Researcher: A binder to this site on YdfB, an uncharacterized Bacillus subtilis N-acetyltransferase, must cover hydrophobic side chains while satisfying the charged and polar groups among them.

The target sequence is: MSVLQELTKKKYSSLKTMFDDKYCPTFVYSILDQTIPGAVYADDQTFPKSFFIGTESGIYFIAGDQGNRDFHDFIAGYYEEQVKSSKRFTLFSSSDTWDSVLKPILKDDLNQMRRAAFSYQPKSFKKTLQLPKGLVLKRIDEDIISHSTAFNSAYYEEYWNSVSQFASKGFGFAVLHGNHVVSECTSIFLGHNRAEMDIYTLEEYRGLGLAYCVANRFIAFCMENGIVPSWDCDICNNSSIALAAKLGFKTVTEYTIYYSG

The starting nanobody is: QVQLQESGGGLVQAGGSLRLSCTTSGLTGRINILSWFRQAPGEEREFVGAINTNTGFTDYADSVKGRFTISRDNAKNTFYLQMNSLKTEDTAVYYCAAPVIGSLGSEARAAYWGQGTQVTVSS

Here is the predicted structure of the unmutated complex.
């Protein structure tokens, strides 16, 4: 009766109203929209109260009733198996109140990262037209992915299951210097009309405003298509916070993630 | 502390084979993606291929597809780049690289890079 079960996928759409958008990561909605593969475990098929939701890439979200001991035992066992197999375990929660539950049941020293979630202010949008001479901005396609340092085919296989799934459902933009991809902004996750941004600029091309240009183009695409751009980062990442503010994002909340290490 | 170290470079005749190694430390359970790059003198760094460390999925640049293969040893800290049917245009310094694992979304991605190993293909 408190044994965790994988929910059938036909339950997913109704679950979207059970989570607070402010605290629910985009990858959870990607799973519930069935845009990417994943699993939803719950304490009951009909009236679930506790949830453990995960991607195949080792990213998880925990929510709901914090007092379910069978749920705690399931999470502890799952964590131990992932660590034993040297697999990624990164855990988001629906609130910081999970800290007192998680710390006792996750037996090893946990690594923690304090993060900020940002909300985009649409009235702050400023269209930019300037790239340095010799650089070209393009929408990410399969050719760009095959030449990318950070957001290559293995990246999209991990987060989207395939390059073709990303090409069909996702989007992103890149700055090129000749045939080289030098700066990119992509959707790491897309769900519930929210696109979470991921950004990388080659070290030797930093300080030229390229991340701003490519991120601004990403935001423009979001606005043209009724998509909400989403920004989250480590609170210690001053350059990311500064870029977010420059683009028109404002901090909404802070939260902790836990990861094996 | 995270470290990547390439080895196995050297001089080889065109048509020959060479296997490079990338030894990793401090990354157990933290690497999702390992990538190989190369840089010829006076050229920009070029993507060679990548492996997803969880699934074993691989992909390669068109210039090396069918000739190069990425693999991982079962003791789990070494990745290989097997290079067959080598051409003079494959001459370069070869690097392995890994992104930081445990970070997500709009955070700056730090990549760990090895020091590189020289491959020279003579005609």

Modeller: Every effect described here rests on a computed assessment of a predicted structure, not on measurement. Numbering runs sequentially along each chain, not by an antibody scheme. Each variant is compared with the template, the best design so far.

Researcher: Take N32->G/S35->V in the binder's CDR1. N32 hydrogen-bonds to target E158, and S35 to target N152. Does this variant bind more poorly?

Modeller: Yes, in the prediction. Both bonds disappear, as does the salt bridge from binder R109 to target D198. Neither new residue has a polar side chain, a likely cause, though their effects cannot be separated.

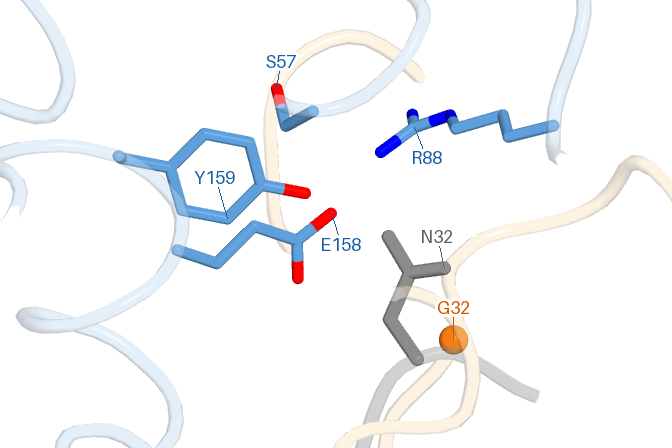
N32->G, with the old side chain gray, the new residue orange, and target S57, R88, E158 and Y159 blue. Only one of the repeated predictions is pictured each time, with dashes for its possible hydrogen bonds; a bond that most other predictions lack is treated as absent in the text.

Researcher: In CDR3, G105 grazes target I188, D198 and their neighbours, and A111 grazes target Y200. Could G105->R/A111->R weaken the interaction?

Modeller: Yes, predicted binding falls sharply, and no reliable pose emerges. Two long, charged side chains may not fit there.

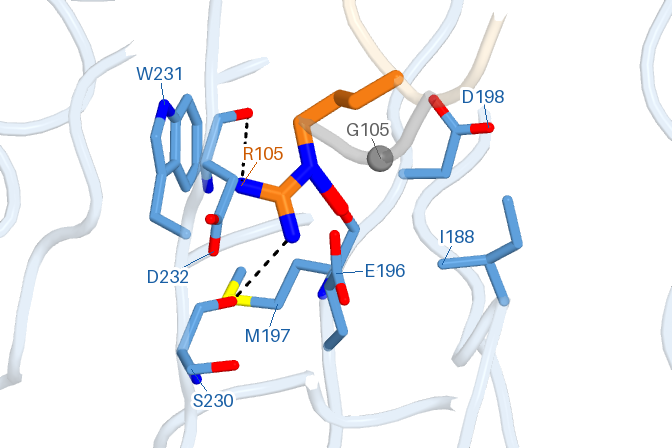
G105->R near target I188, E196, D198 and D232.

Researcher: Evaluate S106->F. This CDR3 serine hydrogen-bonds with target M197, D232 and S240. Better, worse or equivalent?

Modeller: About equivalent, as computed, so the template stays. F106 finds no stable partner, but binder T28 and L104 gain contacts with target S86 and I188, perhaps compensating.

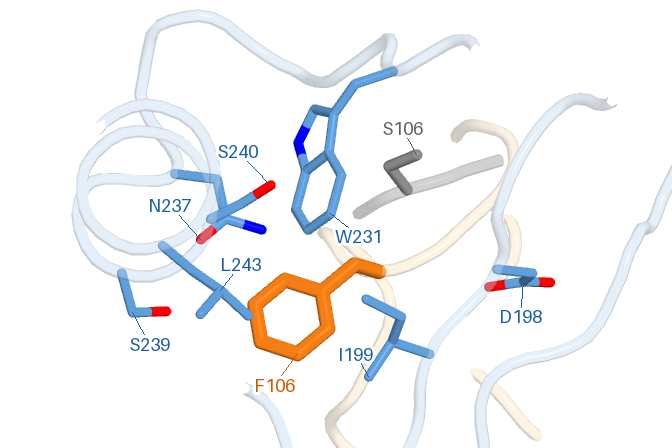
S106->F near target D198, W231 and S240.

Researcher: Does G105->L alone, replacing that lightly contacting glycine, give a poorer binder?

Modeller: Yes, it is predicted to. Leucine only brushes target R115 and D198, the pose moves, and binder S106 loses its bonds to target M197. Together with the arginine variant, this suggests the loop needs glycine's small size or flexibility.

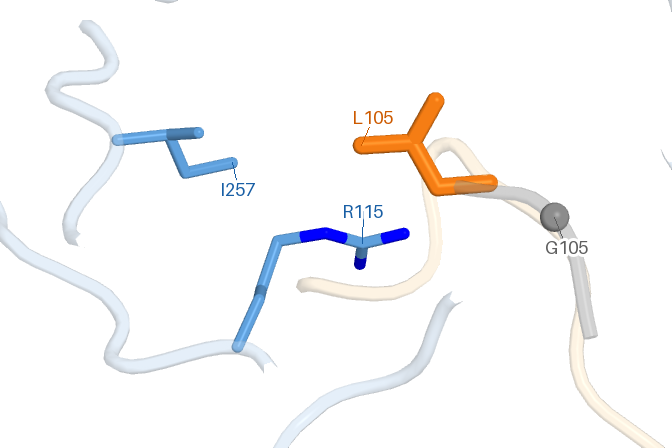
G105->L near target R115 and I257, with the old binder laid onto the new pose.

Researcher: F57 in CDR2 lies against target S153, A154 and E157. Could F57->S weaken binding?

Modeller: Yes, the expected loss is large. No dependable pose remains, suggesting that the ring's cover over this helix matters.

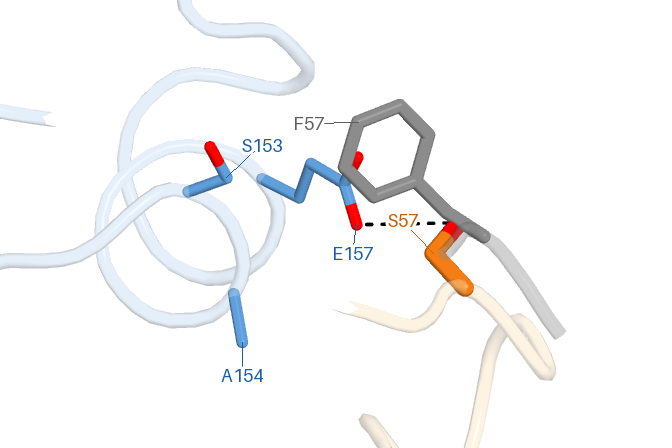
F57->S beside target S153, A154 and E157.

Researcher: Evaluate I33->L/A50->P. I33 in CDR1 rests on target A154 and Y155, while A50 in CDR2 just reaches target N152 and A154.

Modeller: A better predicted binder, and the new template. L33 keeps the same partners, and P50 now sits firmly against target N152 and A154. A closer fit around the helix's start is plausible, but neither replacement can be credited alone.

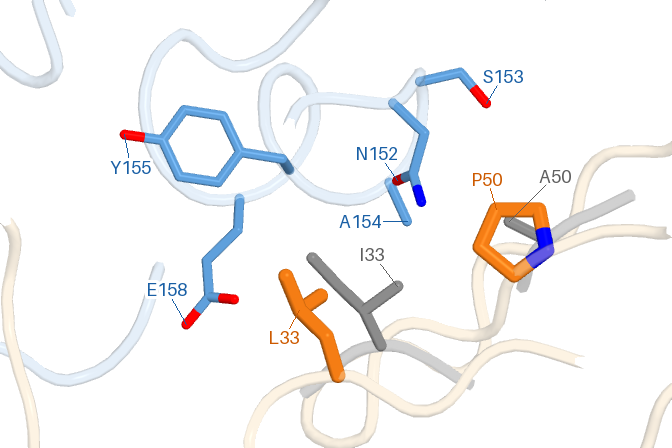
I33->L/A50->P beside target N152, A154 and Y155.

Researcher: A110 in CDR3 has no lasting target contact. Is A110->G poorer than the template?

Modeller: Yes, as modelled. Glycine skims target Y200 and R206, and binder S106 loses its backbone bond to target D198. Added flexibility may unsettle the loop.

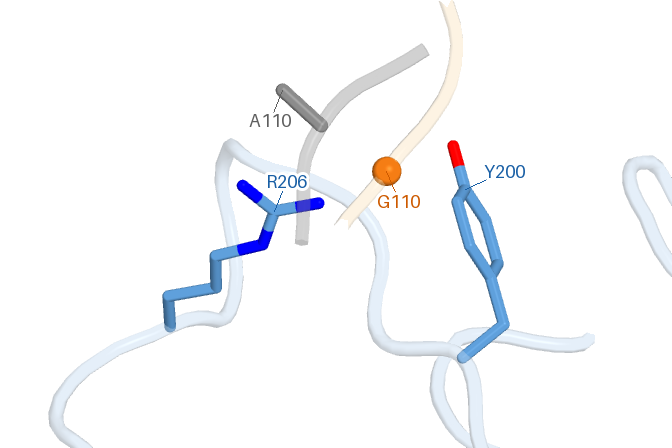
A110->G near target Y200 and R206.

Researcher: Could P50->W, replacing the proline against target N152 and A154, weaken the interaction?

Modeller: Yes, the prediction is much worse, with no trustworthy pose. Tryptophan is probably too large for that space.

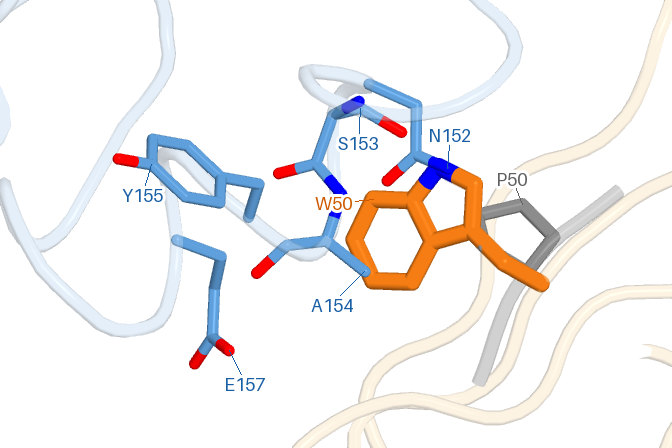
P50->W laid onto the earlier pose, near target N152, A154 and Y155.

Researcher: Evaluate L33->M, where leucine contacts target A154 and Y155.

Modeller: A worse binder, by prediction. Methionine keeps both partners, and binder N52 even gains a bond to target E158, so the contacts do not explain the loss.

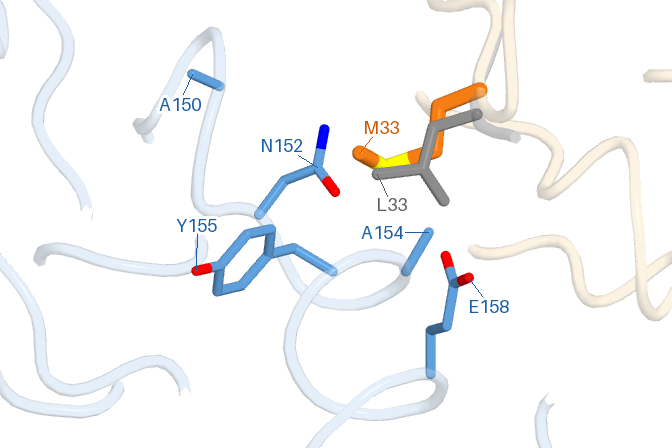
L33->M beside target A154 and Y155.

Researcher: S106 now bonds through its backbone to target D198. Does S106->L bind more poorly?

Modeller: No, it is predicted to bind more strongly and becomes the template. Leucine keeps that bond and nestles against target A150, F151 and Y200, while binder E107 gains backbone bonds to target D198 and N237. Leucine seems to suit a hydrophobic patch that phenylalanine, on the earlier template, does not engage.

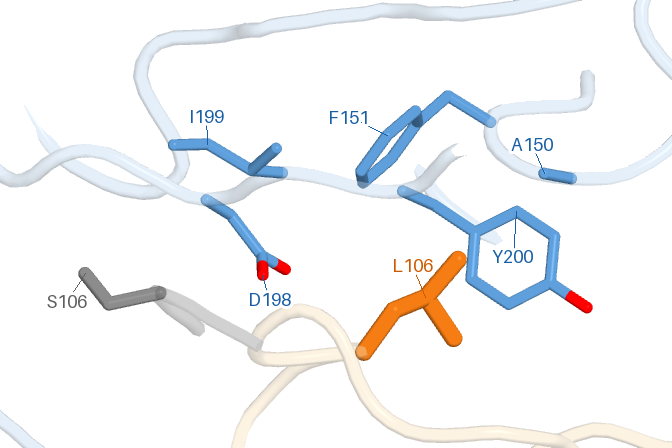
S106->L near target A150, F151 and Y200, with the old binder laid onto the new pose.

Researcher: In CDR2, T55 hydrogen-bonds to target E157, and D59 to target S153. Could T55->R/D59->Q weaken binding?

Modeller: Yes, that is the prediction. R55 forms a salt bridge with target E157 and Q59 still bonds to target S153, but the pose changes. Binder F47 leaves target N152, and binder N52 loses its bond to target E157. Those losses may outweigh the new charge pair.

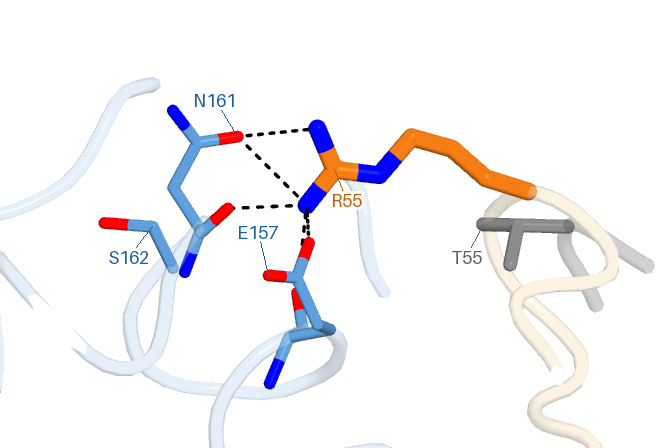
T55->R near target E157, N161 and S162.

Researcher: Evaluate N54->S/F57->Y. N54 in CDR2 bonds to the backbone of target R88, and F57 covers target S153, A154 and E157.

Modeller: A far worse binder, as computed, without a credible pose. Serine may be too short to keep asparagine's bond, but this pair does not isolate the cause.

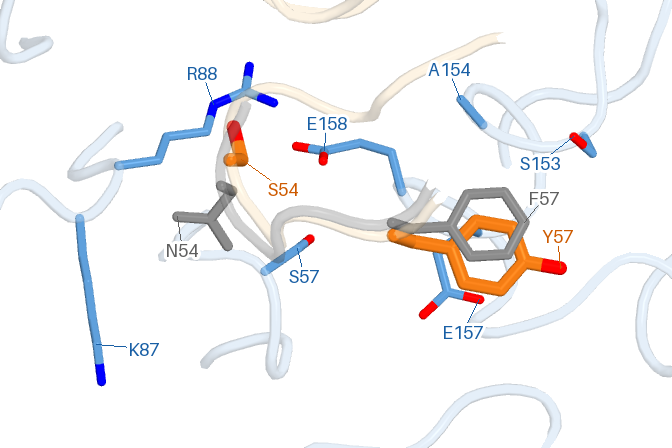
N54->S/F57->Y near target R88, S153, A154 and E157.

Researcher: A108 in CDR3 shares a backbone hydrogen bond with target I199. Is A108->G a poorer binder?

Modeller: No, modelled binding improves, making this the template. G108 holds no steady contact, and binder L106 leaves target A150 and F151. However, the shifted pose brings binder T28, G29 and R30 to target S86, S260 and G261. The benefit may therefore be indirect, through repositioning.

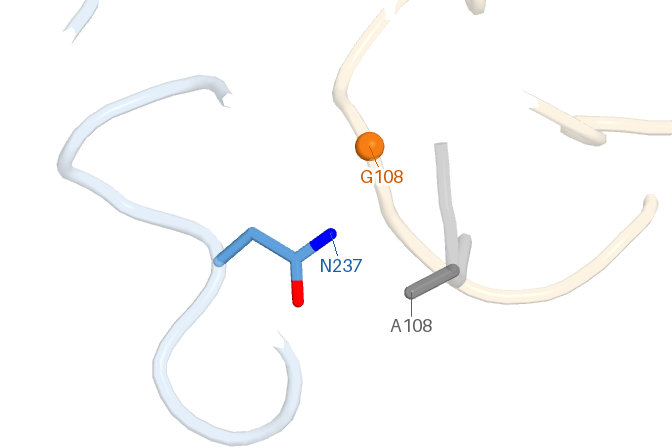
A108->G near target N237, with the old binder laid onto the new pose.

Researcher: P50 still sits on target N152 and A154. Could P50->L weaken the interaction?

Modeller: Yes, predicted binding drops greatly. Leucine touches the same residues, but the binder moves and loses those new CDR1 contacts. As with tryptophan, excess bulk is the likely problem.

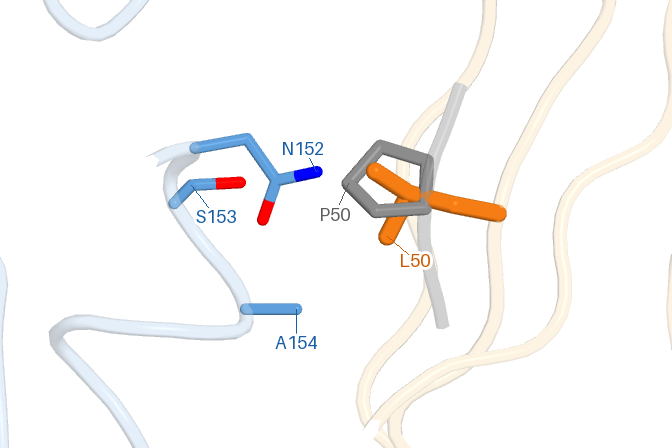
P50->L beside target N152, S153 and A154.

Researcher: Evaluate R30->P in CDR1, where arginine leans on target G261.

Modeller: A much worse predicted binder. Proline meets target S86 in an altered pose, and binder G29 and N32 lose their bonds to target S260 and S57. Its rigid backbone may distort the loop.

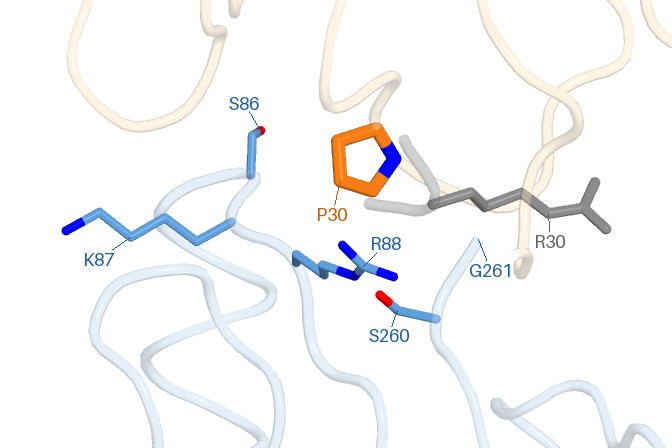
R30->P near target S86, S260 and G261, with the old binder laid onto the new pose.

Researcher: Consider F57->Y/L104->I. F57 covers the target helix, and L104 in CDR3 contacts target I59, F92, Y159, I188 and F189. Does this variant bind more poorly?

Modeller: No, it is expected to bind better and is kept. Y57 retains the ring's contacts and adds a hydrogen bond to target S153. I104 keeps target I59, F92 and F189, and a shift returns binder L106 to target A150 and F151. Either replacement could be responsible. Since tyrosine is tolerated here, N54->S is the likelier culprit in the earlier pair.

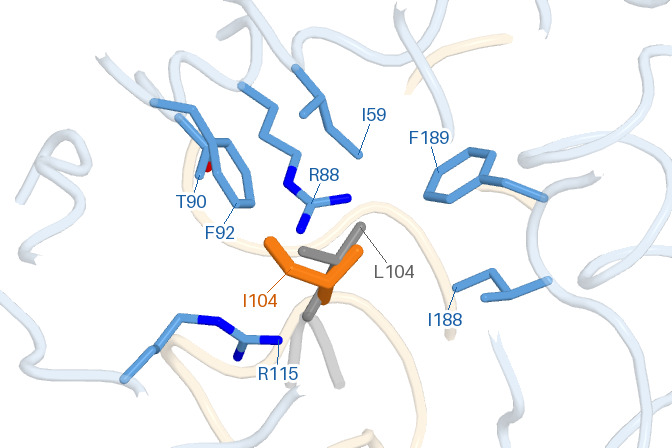
L104->I among target I59, F92, I188 and F189.

Researcher: Which design is best overall?

Modeller: The one carrying I33->L/A50->P/F57->Y/L104->I/S106->L/A108->G. It is predicted to bind far better than the start, with a confidently modelled interface.

Its sequence is: QVQLQESGGGLVQAGGSLRLSCTTSGLTGRINLLSWFRQAPGEEREFVGPINTNTGYTDYADSVKGRFTISRDNAKNTFYLQMNSLKTEDTAVYYCAAPVIGSIGLEGRAAYWGQGTQVTVSS

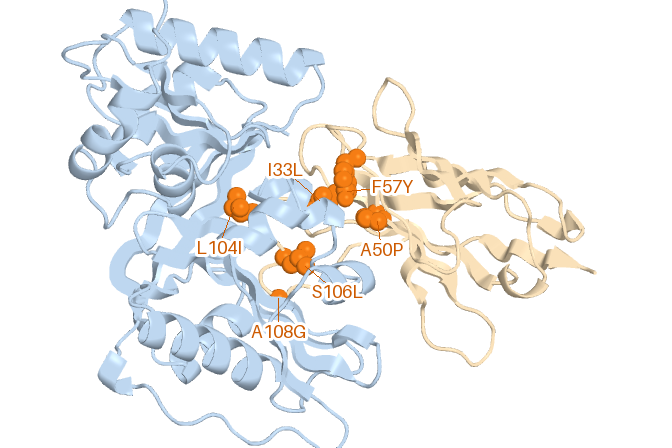
The final complex, with the target pale blue, the binder pale orange and side chains differing from the start as orange spheres.

Researcher: What does this target want from a binder?

Modeller: The predictions favor closely fitted nonpolar side chains bordered by hydrogen bonds. Around target N152 to E158, that means binder L33, a compact P50 and an aromatic ring at 57, with binder N32, N52, T55 and D59 supplying polar partners.

In CDR3, they favor branched hydrophobic residues at 104, against target I59, F92 and F189, and at 106, against target A150, F151 and Y200. Binder E107 and R109 pair with target R115 and D234. Glycine is preferred at binder positions 105 and 108, but alanine at 110.

On the binder, they disfavor bulk at 50 or 105, proline at 30, methionine at 33, serine at 57, and removing the polar side chains at 32 and 35 together.